The target was an ACT domain-containing protein from Spirochaetia.

Target sequence: MVRVGTLYRLAAAIYCLDLDIYSGDVDTIEEEGETYSQDRFFLRPVEGKERDSTEIYHSLGVLMETLMSDRIDPEKLLQQHNRSIPDPSYFMEETPELVFDTDPERQETRFYIETSGRTGLLIHLSRLFYLSDINIVTATIRTNNAGRAQDQFHLQYNGKPLDEDQCRKIENRILGKS

Starting minibinder sequence: QLPPGVFEVRPIVKKDHVSVIFIDNDDDDDDDDDDDFAEVKFNILLAIKLLEENAPDDDEDVKALIARHRRRFEALLQ

This is the structural model for those sequences.
């Protein structure tokens, strides 16, 4: 992502409109001295919240463009839409597969999670990374044939991989342990 | 093959702006259905109002961005 919190702000826009993420790719591109994020999300309305696609497209465009401003607080916007960040028990079993390892060549931490549910997972993860000042360089968001979420993130803190203490702390927060 | 009702969005996020491209391979309706369009207008206006309520009072750049969205919405009323 171009800066810390970009994915969280995009996920907040999606979540505020009752859209679910079926799959996606998040990429950071460096070209000719310019760095930018180029993403793909495959979205669908949350069950029971289907509505006109023209409404979705216009509203989502408005929210995504505007939420990229650092001056709008996505936490406050979520509260006004009567949204709360879901408790992990809604989308995650007690012992999901969580893996951190370091890619020293790329100077990134790879984070992999496989868990039972999808709805609420991305906004939960992206919010916690944002609050921890962790940049998401790339992400792959998938749901397998059994309906399980299989997500991978490449992370940096101040342009470097996360250290062991940071990984332990963020893992505890992801699992709701503190 | 994507499940029914799934659409693709492609945000491109640069330092100071975002461009959003939508791809929907099963939405070929170019018809102007006034009933559906009236509901779309209301929900877009609601989104703009929520942003206006959350914008910092003294941030002219954010206010200008939201005003641009309101002008785009008003152009849809033509």
């Amino acid at each position: 992502m171009v800066r810390v919190g970009t994915l969280y702000r995009l996920a907040a826009a999606i979540y505020c409109l009752d859209l679910d993420i079926y799959s996606g790719d998040v990429d950071t591109i460096e070209e000719e001295g310019e760095t930018y994020s180029q993403d793909r999300f495959f979205l669908r309305p949350v069950e029971g919240k289907e509505r006109d696609s023209t409404e979705i497209y216009h509203s989502l465009g408005v929210l995504m463009e505007t939420l990229m401003s650092d001056r709008i607080d996505p936490e406050k916007l979520l509260q006004q839409h009567n949204r709360s960040i879901p408790d992990p028990s809604y989308f995650m079993e007690e012992t999901p597969e969580l893996v951190f390892d370091t890619d020293p060549e790329r100077q990134e931490t790879r984070f992999y999670i496989e868990t039972s549910g999808r709805t609420g997972l991305l906004i939960h993860l992206s919010r916690l990374f944002y609050l921890s000042d962790i940049n998401i360089v790339t992400a792959t968001i998938r749901t397998n044939n059994a309906g399980r979420a299989q997500d991978q993130f490449h992370l940096q803190y101040n342009g470097k991989p996360l250290d062991e203490d940071q990984c332990r702390k963020i893992e505890n927060r992801i699992l709701g342990k503190s | 093959q994507l499940p029914p009702g799934v659409f693709e969005v492609r945000p491109i996020v640069k330092k100071d702006h975002v461009s959003v491209i939508f791809i929907d391979n099963d939405d070929d309706d170019d018809d102007d259905d006034d009933d559906d369009f009236a509901e779309v207008k209301f929900n877009i206006l609601l989104a703009i109002k929520l942003l206006e309520e959350n914008a910092p009072d003294d941030d002219e750049d954010v206010k200008a961005l939201i005003a641009r969205h309101r002008r785009r919405f008003e152009a849809l009323l033509q």

All structures and changes in binding described here were computed, not measured.

The first trial changed the binder's F to I at position 7, K to L at 14, E to L at 53 and N to Q at 54. The model suggested that affinity stayed about where it was. In a shifted pose, I7 kept the backbone hydrogen bond to target L43 but lost the packing against target L19 and L43. Position 14 lost its salt bridge to target E34, and position 54 its hydrogen bond to target Q80, so these contacts seemed dispensable in this combination. The starting design was retained.

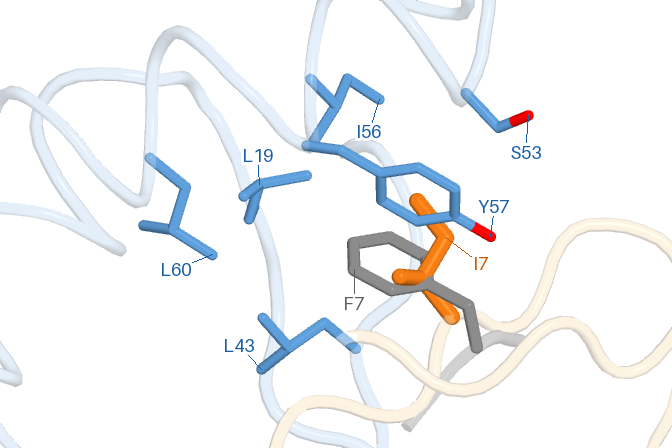
F to I at position 7, with the old side chain gray, the new one orange and target residues, including L19, L43, I56 and Y57, blue. The close-ups each come from a single predicted structure, whose polar contacts are dashed; a bond that most other predictions lack is treated as absent in the text.

The second trial changed E to V at position 8, K to F at 14, D to Y at 27 and D to W at 59. Predicted affinity went down. Binder E8, K14 and D59 had formed salt bridges with target R40, E34 and R71, respectively. Removing these charges together may have been costly, but the variant could not be placed reliably.

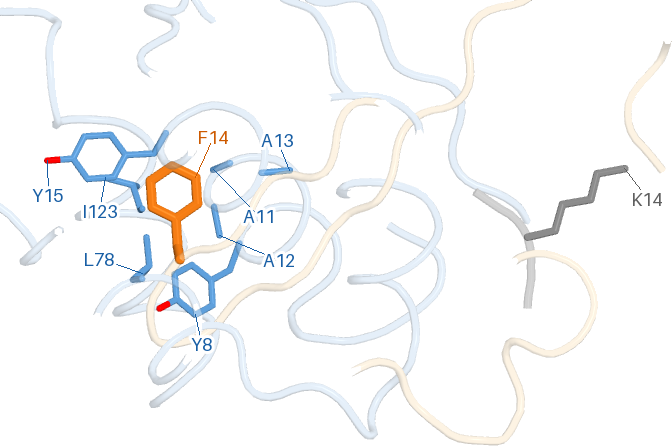
K to F at position 14, with the variant laid onto the earlier pose and target residues including Y8, A11, A12 and Y15.

Given K to W at position 15 and H to N at 69, the binder was expected to bind less well. K15, in a loop, had only grazed target R3, whereas H69, in the second helix, had rested against target V62 and E65. The smaller asparagine may have covered that patch poorly, although no dependable pose was available to show it.

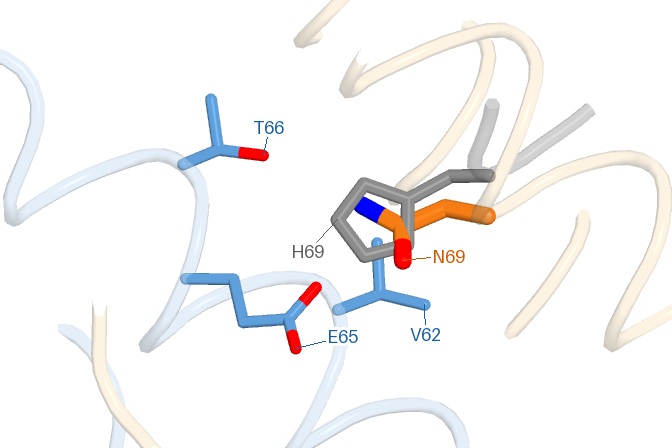
H to N at position 69, with target V62, E65 and T66.

The variant with E to W at position 8 and I to V at 12 was predicted to be looser than the best design so far. Both sites lay in the binder's first strand, which paired with a target strand. Tryptophan could not replace the charge facing target R40, and valine offered less surface to target Y36. Either could have mattered, and the new pose was uncertain.

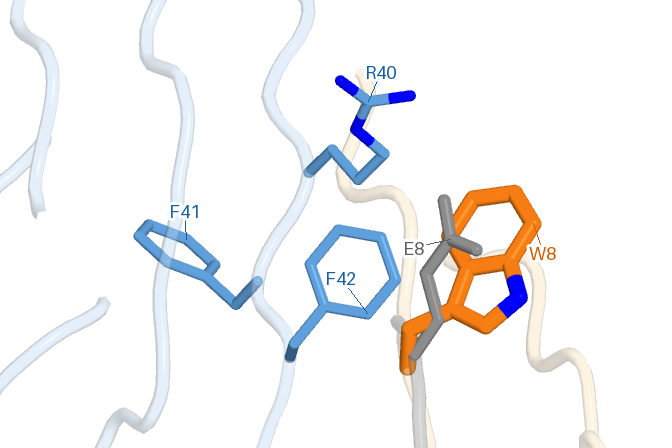
E to W at position 8, with target R40, F41 and F42.

The fifth trial changed F to I at position 7, V to Y at 9, R to Y at 10 and I to N at 12. The model suggested lower affinity and gave no trustworthy pose. Binder V9 had sat against target F41 and L43, where tyrosine may have been too large. A polar asparagine may also have suited the ring of target Y36 less well than isoleucine.

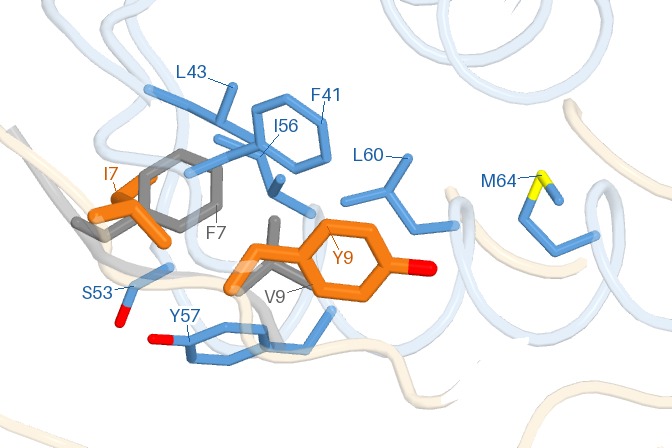
F to I at position 7 and V to Y at 9, with target residues including F41, L43, Y57 and L60.

With F to E at position 7 and E to K at 8, computed affinity fell sharply. The first mutation put a charge where the binder had met hydrophobic target residues such as L19, L43 and I56. The second put a positive charge opposite target R40. Both were plausible penalties, but the complex was too uncertain to confirm either.

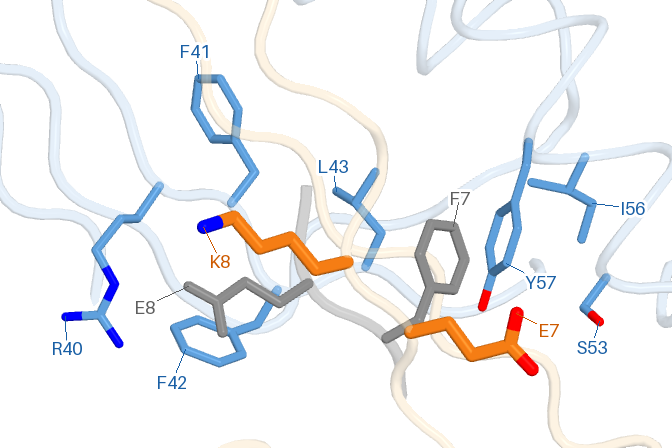
F to E at position 7 and E to K at 8, laid onto the earlier pose, with target residues including R40, F42, L43 and I56.

Given I to F at position 44 and L to V at 51, the binder was expected to bind much as before. In the first helix, F44 met target H58 as isoleucine had, while the shorter V51 kept target T66 but lost V62 and L63. Binder L50 picked up target L63, perhaps in compensation. Neither mutation was kept.

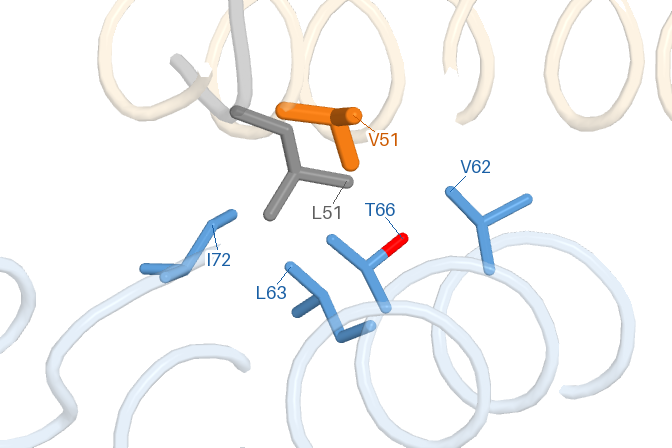
L to V at position 51, with target V62, L63, T66 and I72.

The eighth trial combined E to G at position 8, R to W at 10, V to I at 18 and F to L at 22. The variant was modelled as looser, with no reliable placement. Glycine removed the charge that had paired with target R40 and generally favors strands poorly. In the second strand, leucine replaced a ring that had lain against target Y57 and L60. Either change could have contributed.

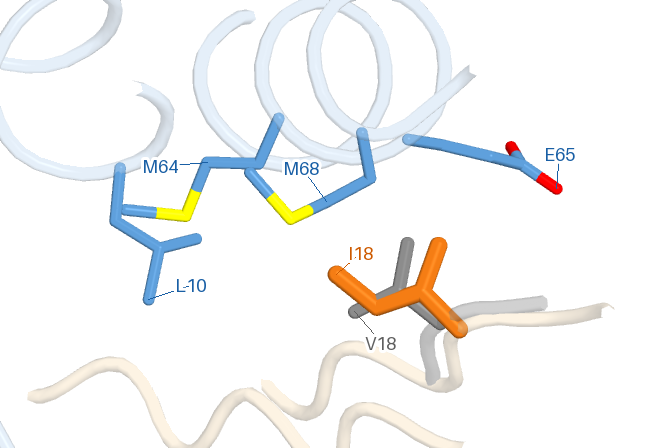
V to I at position 18, with target L10, M64, E65 and M68.

The ninth trial changed P to I at position 3, E to W at 8, L to Y at 65 and L to T at 76. The model suggested much lower affinity. Binder P3 had contacted target Y22, E8 had paired with target R40, and L65 had lain against target E65 and T66. Several patches may have been disturbed at once, but the new contacts could not be established.

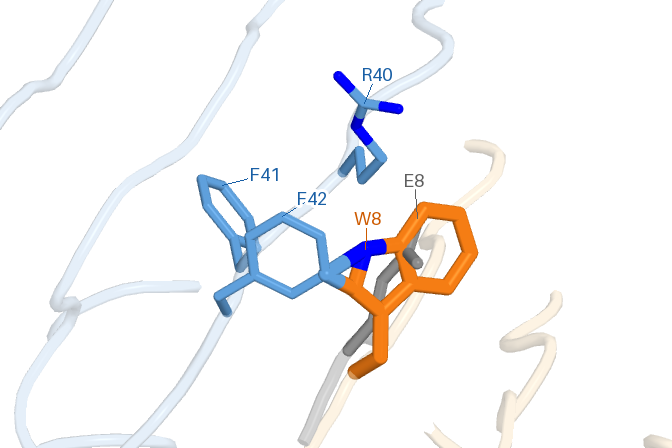
E to W at position 8, beside target R40, F41 and F42.

With V to I at position 6, E to H at 8, L to F at 50 and N to Q at 54, predicted affinity dropped. Binder V6 had touched target F42 and R44, and L50 had touched target L77 and H81. Added bulk there, or loss of the acid facing target R40, might have been responsible, although the pose remained unresolved.

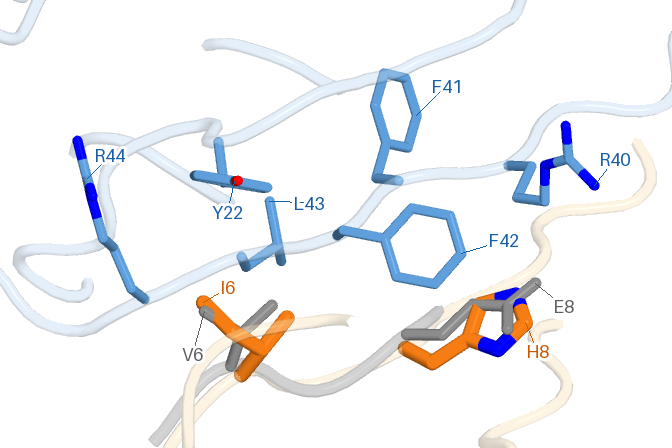
V to I at position 6 and E to H at 8, with target residues including Y22, R40, F42 and R44.

Given D to G at position 16 and I to L at 44, the binder was expected to bind far better. The pose shifted, and position 44 moved from target H58 to V62, a natural partner for leucine. D16 had made no lasting contact, whereas G16 lightly touched target M68 and S69. Nearby, binder K15 gained a salt bridge to target E34 and V13 reached target L10, although F7 lost target Y57. Glycine may have let the loop settle differently, but neither mutation was tested alone. Both were carried forward in the new best design so far.

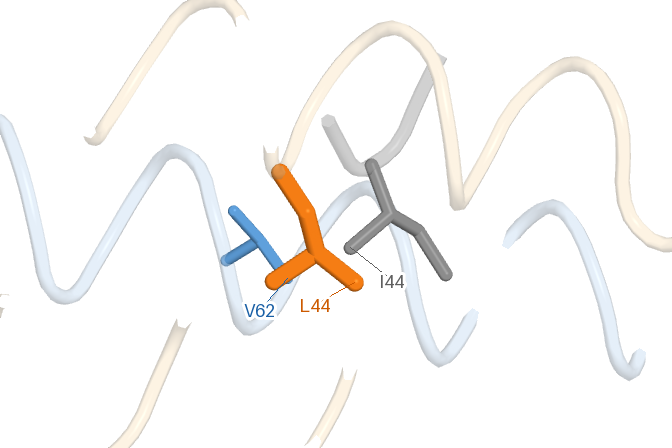
I to L at position 44, with the old binder laid onto the new pose beside target V62.

The variant with P to G at position 4, F to V at 7, F to M at 37 and R to Y at 72 was predicted to be far looser than the best design so far. V7 kept its backbone hydrogen bond but exchanged packing against target L19, L43 and I56 for Y57. Y72 reached target H58 and V62 at the expense of a salt bridge to target E65. The new contacts apparently did not make up for the old.

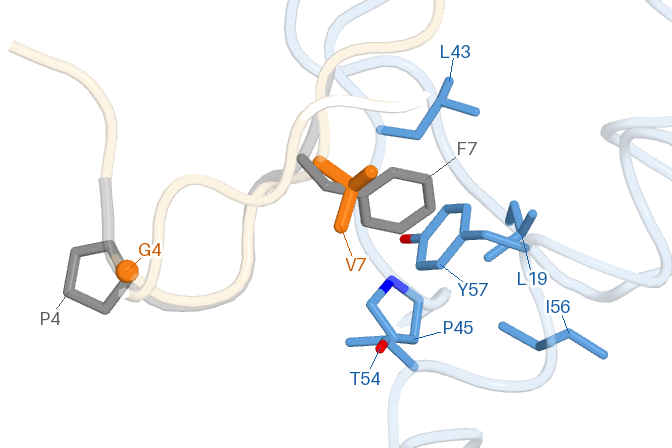
F to V at position 7 and P to G at 4, with target residues including L19, L43, I56 and Y57.

For V to K at position 9 and D to I at 35, the model suggested much lower affinity. Binder V9 had made a backbone hydrogen bond to target F41 and nestled among target F41, L43 and L60. In the shifted pose, neither K9 nor I35 held a stable contact. A charge at this hydrophobic site probably disrupted the strand pairing.

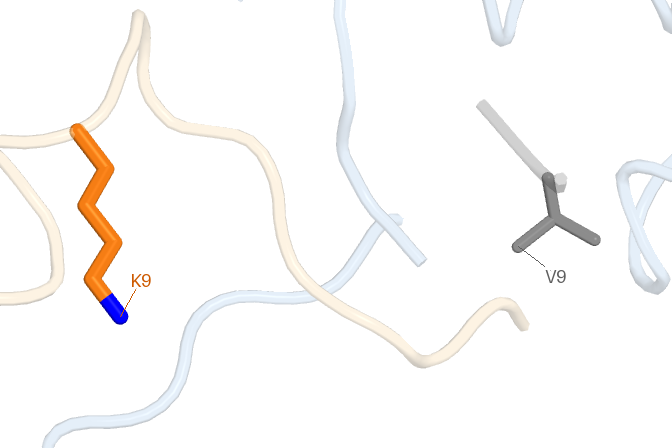
V to K at position 9, with the old binder laid onto the new pose and no target residue near enough to draw.

With D to G at position 24 and V to A at 62, computed affinity was essentially flat. The binder lost a hydrogen bond from position 24 to target S53, and A62 only brushed target R71, where valine had packed. Neither contact appeared essential, and the mutations were not kept.

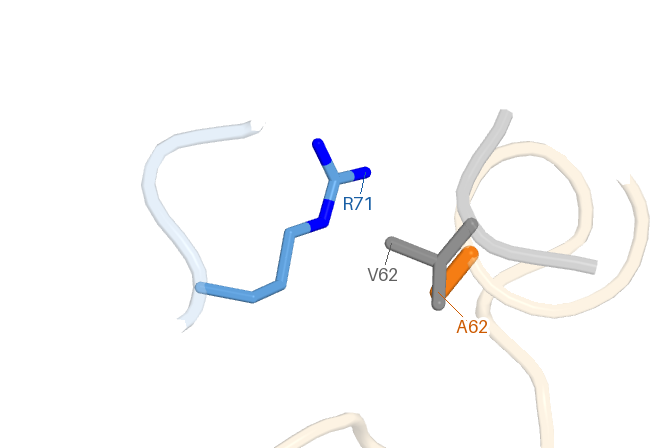
V to A at binder position 62, with target R71.

Given R to M at position 10, I to M at 21, F to Y at 22 and R to K at 68, the binder was expected to bind about as well as before. M10 removed a like charge beside target R40, Y22 added a hydrogen bond to target S53, and K68 preserved the salt bridge to target E65. The contacts did not explain the lack of a gain, and the variant was set aside.

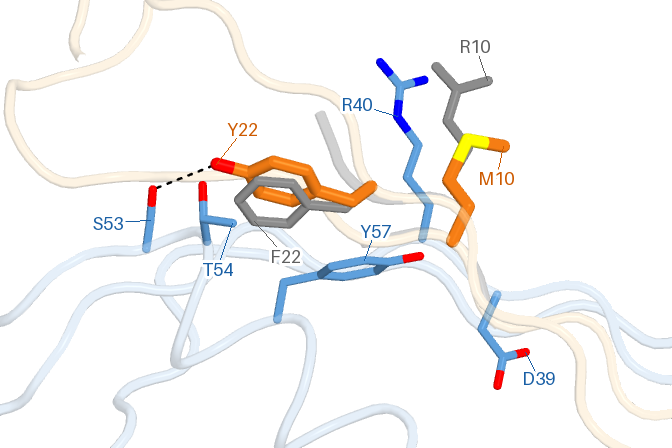
F to Y at position 22 and R to M at 10, with target residues including R40, S53 and Y57.

The sixteenth trial changed E to F at position 8, D to H at 24, E to T at 39 and L to F at 50. The variant was modelled as far looser. Both phenylalanines kept their predecessors' partners, but position 39 lost its salt bridge to target R51 and position 24 its hydrogen bond to target S53. The latter loss had been tolerated earlier, so the salt bridge, or packing lost elsewhere against target Y22 and L10, seemed a likelier cause.

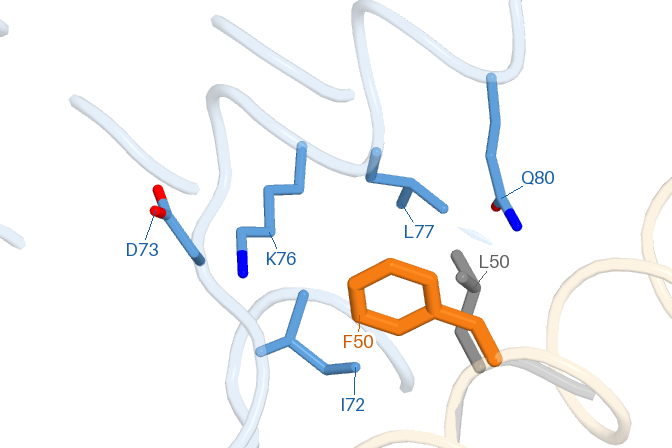
L to F at position 50, with target residues including I72, K76, L77 and Q80.

The seventeenth trial changed V to A at position 9, L to M at 44, H to F at 69 and R to E at 70. The model suggested higher affinity. A9 kept only the backbone hydrogen bond to target F41, M44 made lighter contact with target V62, and position 70 stayed off the interface. F69 gave up a hydrogen bond to target T66 and lay against target V62 and E65. Binder F7 and F22 also gained target Y57 and L60, respectively. The more hydrophobic ring or this repacking may have helped, but the effects could not be separated. All four mutations were carried forward.

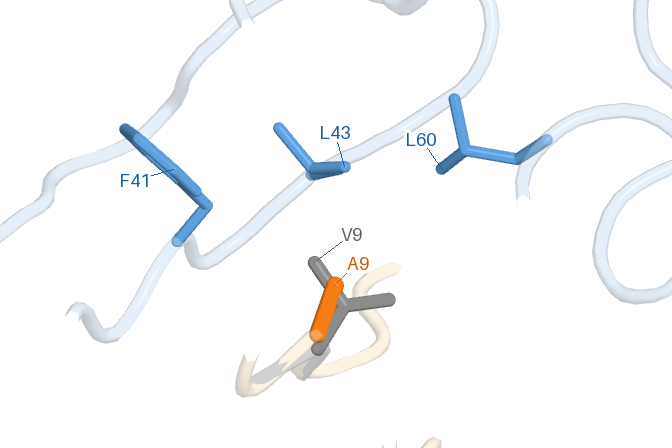
V to A at position 9, with target F41, L43 and L60.

With V to I at position 6, D to A at 32, E to D at 39 and A to T at 47, predicted affinity fell steeply. I6 and T47 added packing, and A32 removed a like charge near target D52. However, the shorter D39 lost the salt bridge to target R51 and the backbone hydrogen bond and packing with target E55, while staying near that residue's negative charge. This was the most plausible cause, although it was not isolated.

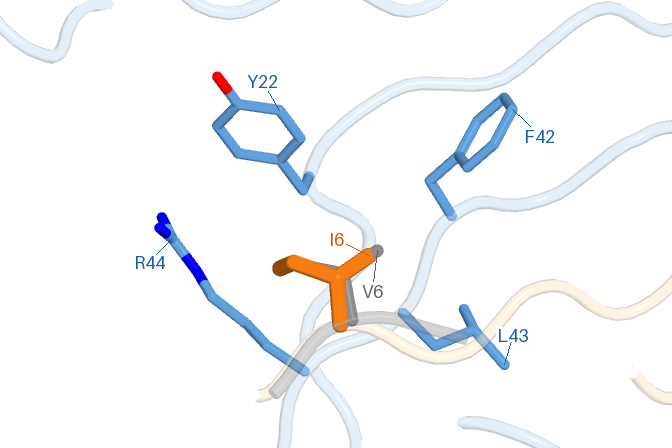
V to I at position 6, with target Y22, F42, L43 and R44.

The best design overall came from the seventeenth trial and was predicted, with a confident interface, to bind far better than the start. Its net mutations were V to A at position 9, D to G at 16, I to M at 44, H to F at 69 and R to E at 70.

Final sequence: QLPPGVFEARPIVKKGHVSVIFIDNDDDDDDDDDDDFAEVKFNMLLAIKLLEENAPDDDEDVKALIARFERRFEALLQ

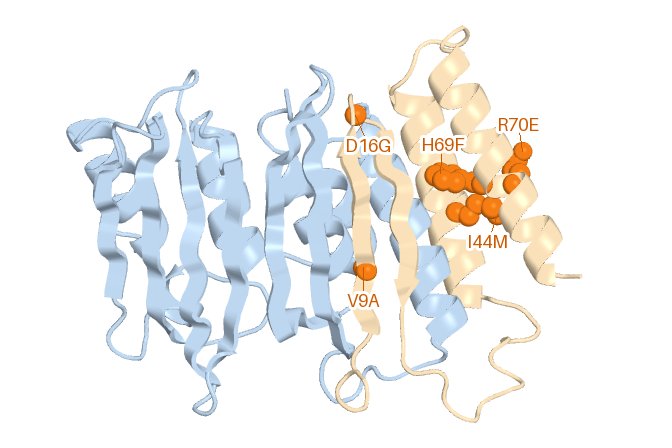
The final complex, with the target pale blue, the binder pale orange and side chains that differ from the start as orange spheres.

Overall, the predictions favored a binder strand whose backbone paired with target L43, F41, D39 and S37 through positions 7, 9, 11 and 13. They favored a large hydrophobic side chain at binder position 7 and a small one at 9. Against the target's helical face, the preferred design placed aromatic rings at 22 and 69 and nonpolar side chains at 18, 20, 50 and 51. Glycine at 16 and leucine or methionine at 44 accompanied the predicted gains, although only in combination. Around this core, binder E8, E39 and D59 complemented target R40, R51 and R71, while binder K14 met target E34 and basic residues at 68 and 72 met target E65.

The predictions disfavored variants with a charge at binder position 7 or 9, valine at 7, tyrosine at 9 or 72, or a shorter side chain at 39. Every variant that replaced E8 also fared worse, although its salt bridge was not always needed. Because these mutations always came with others, they marked changes to avoid rather than proven individual causes.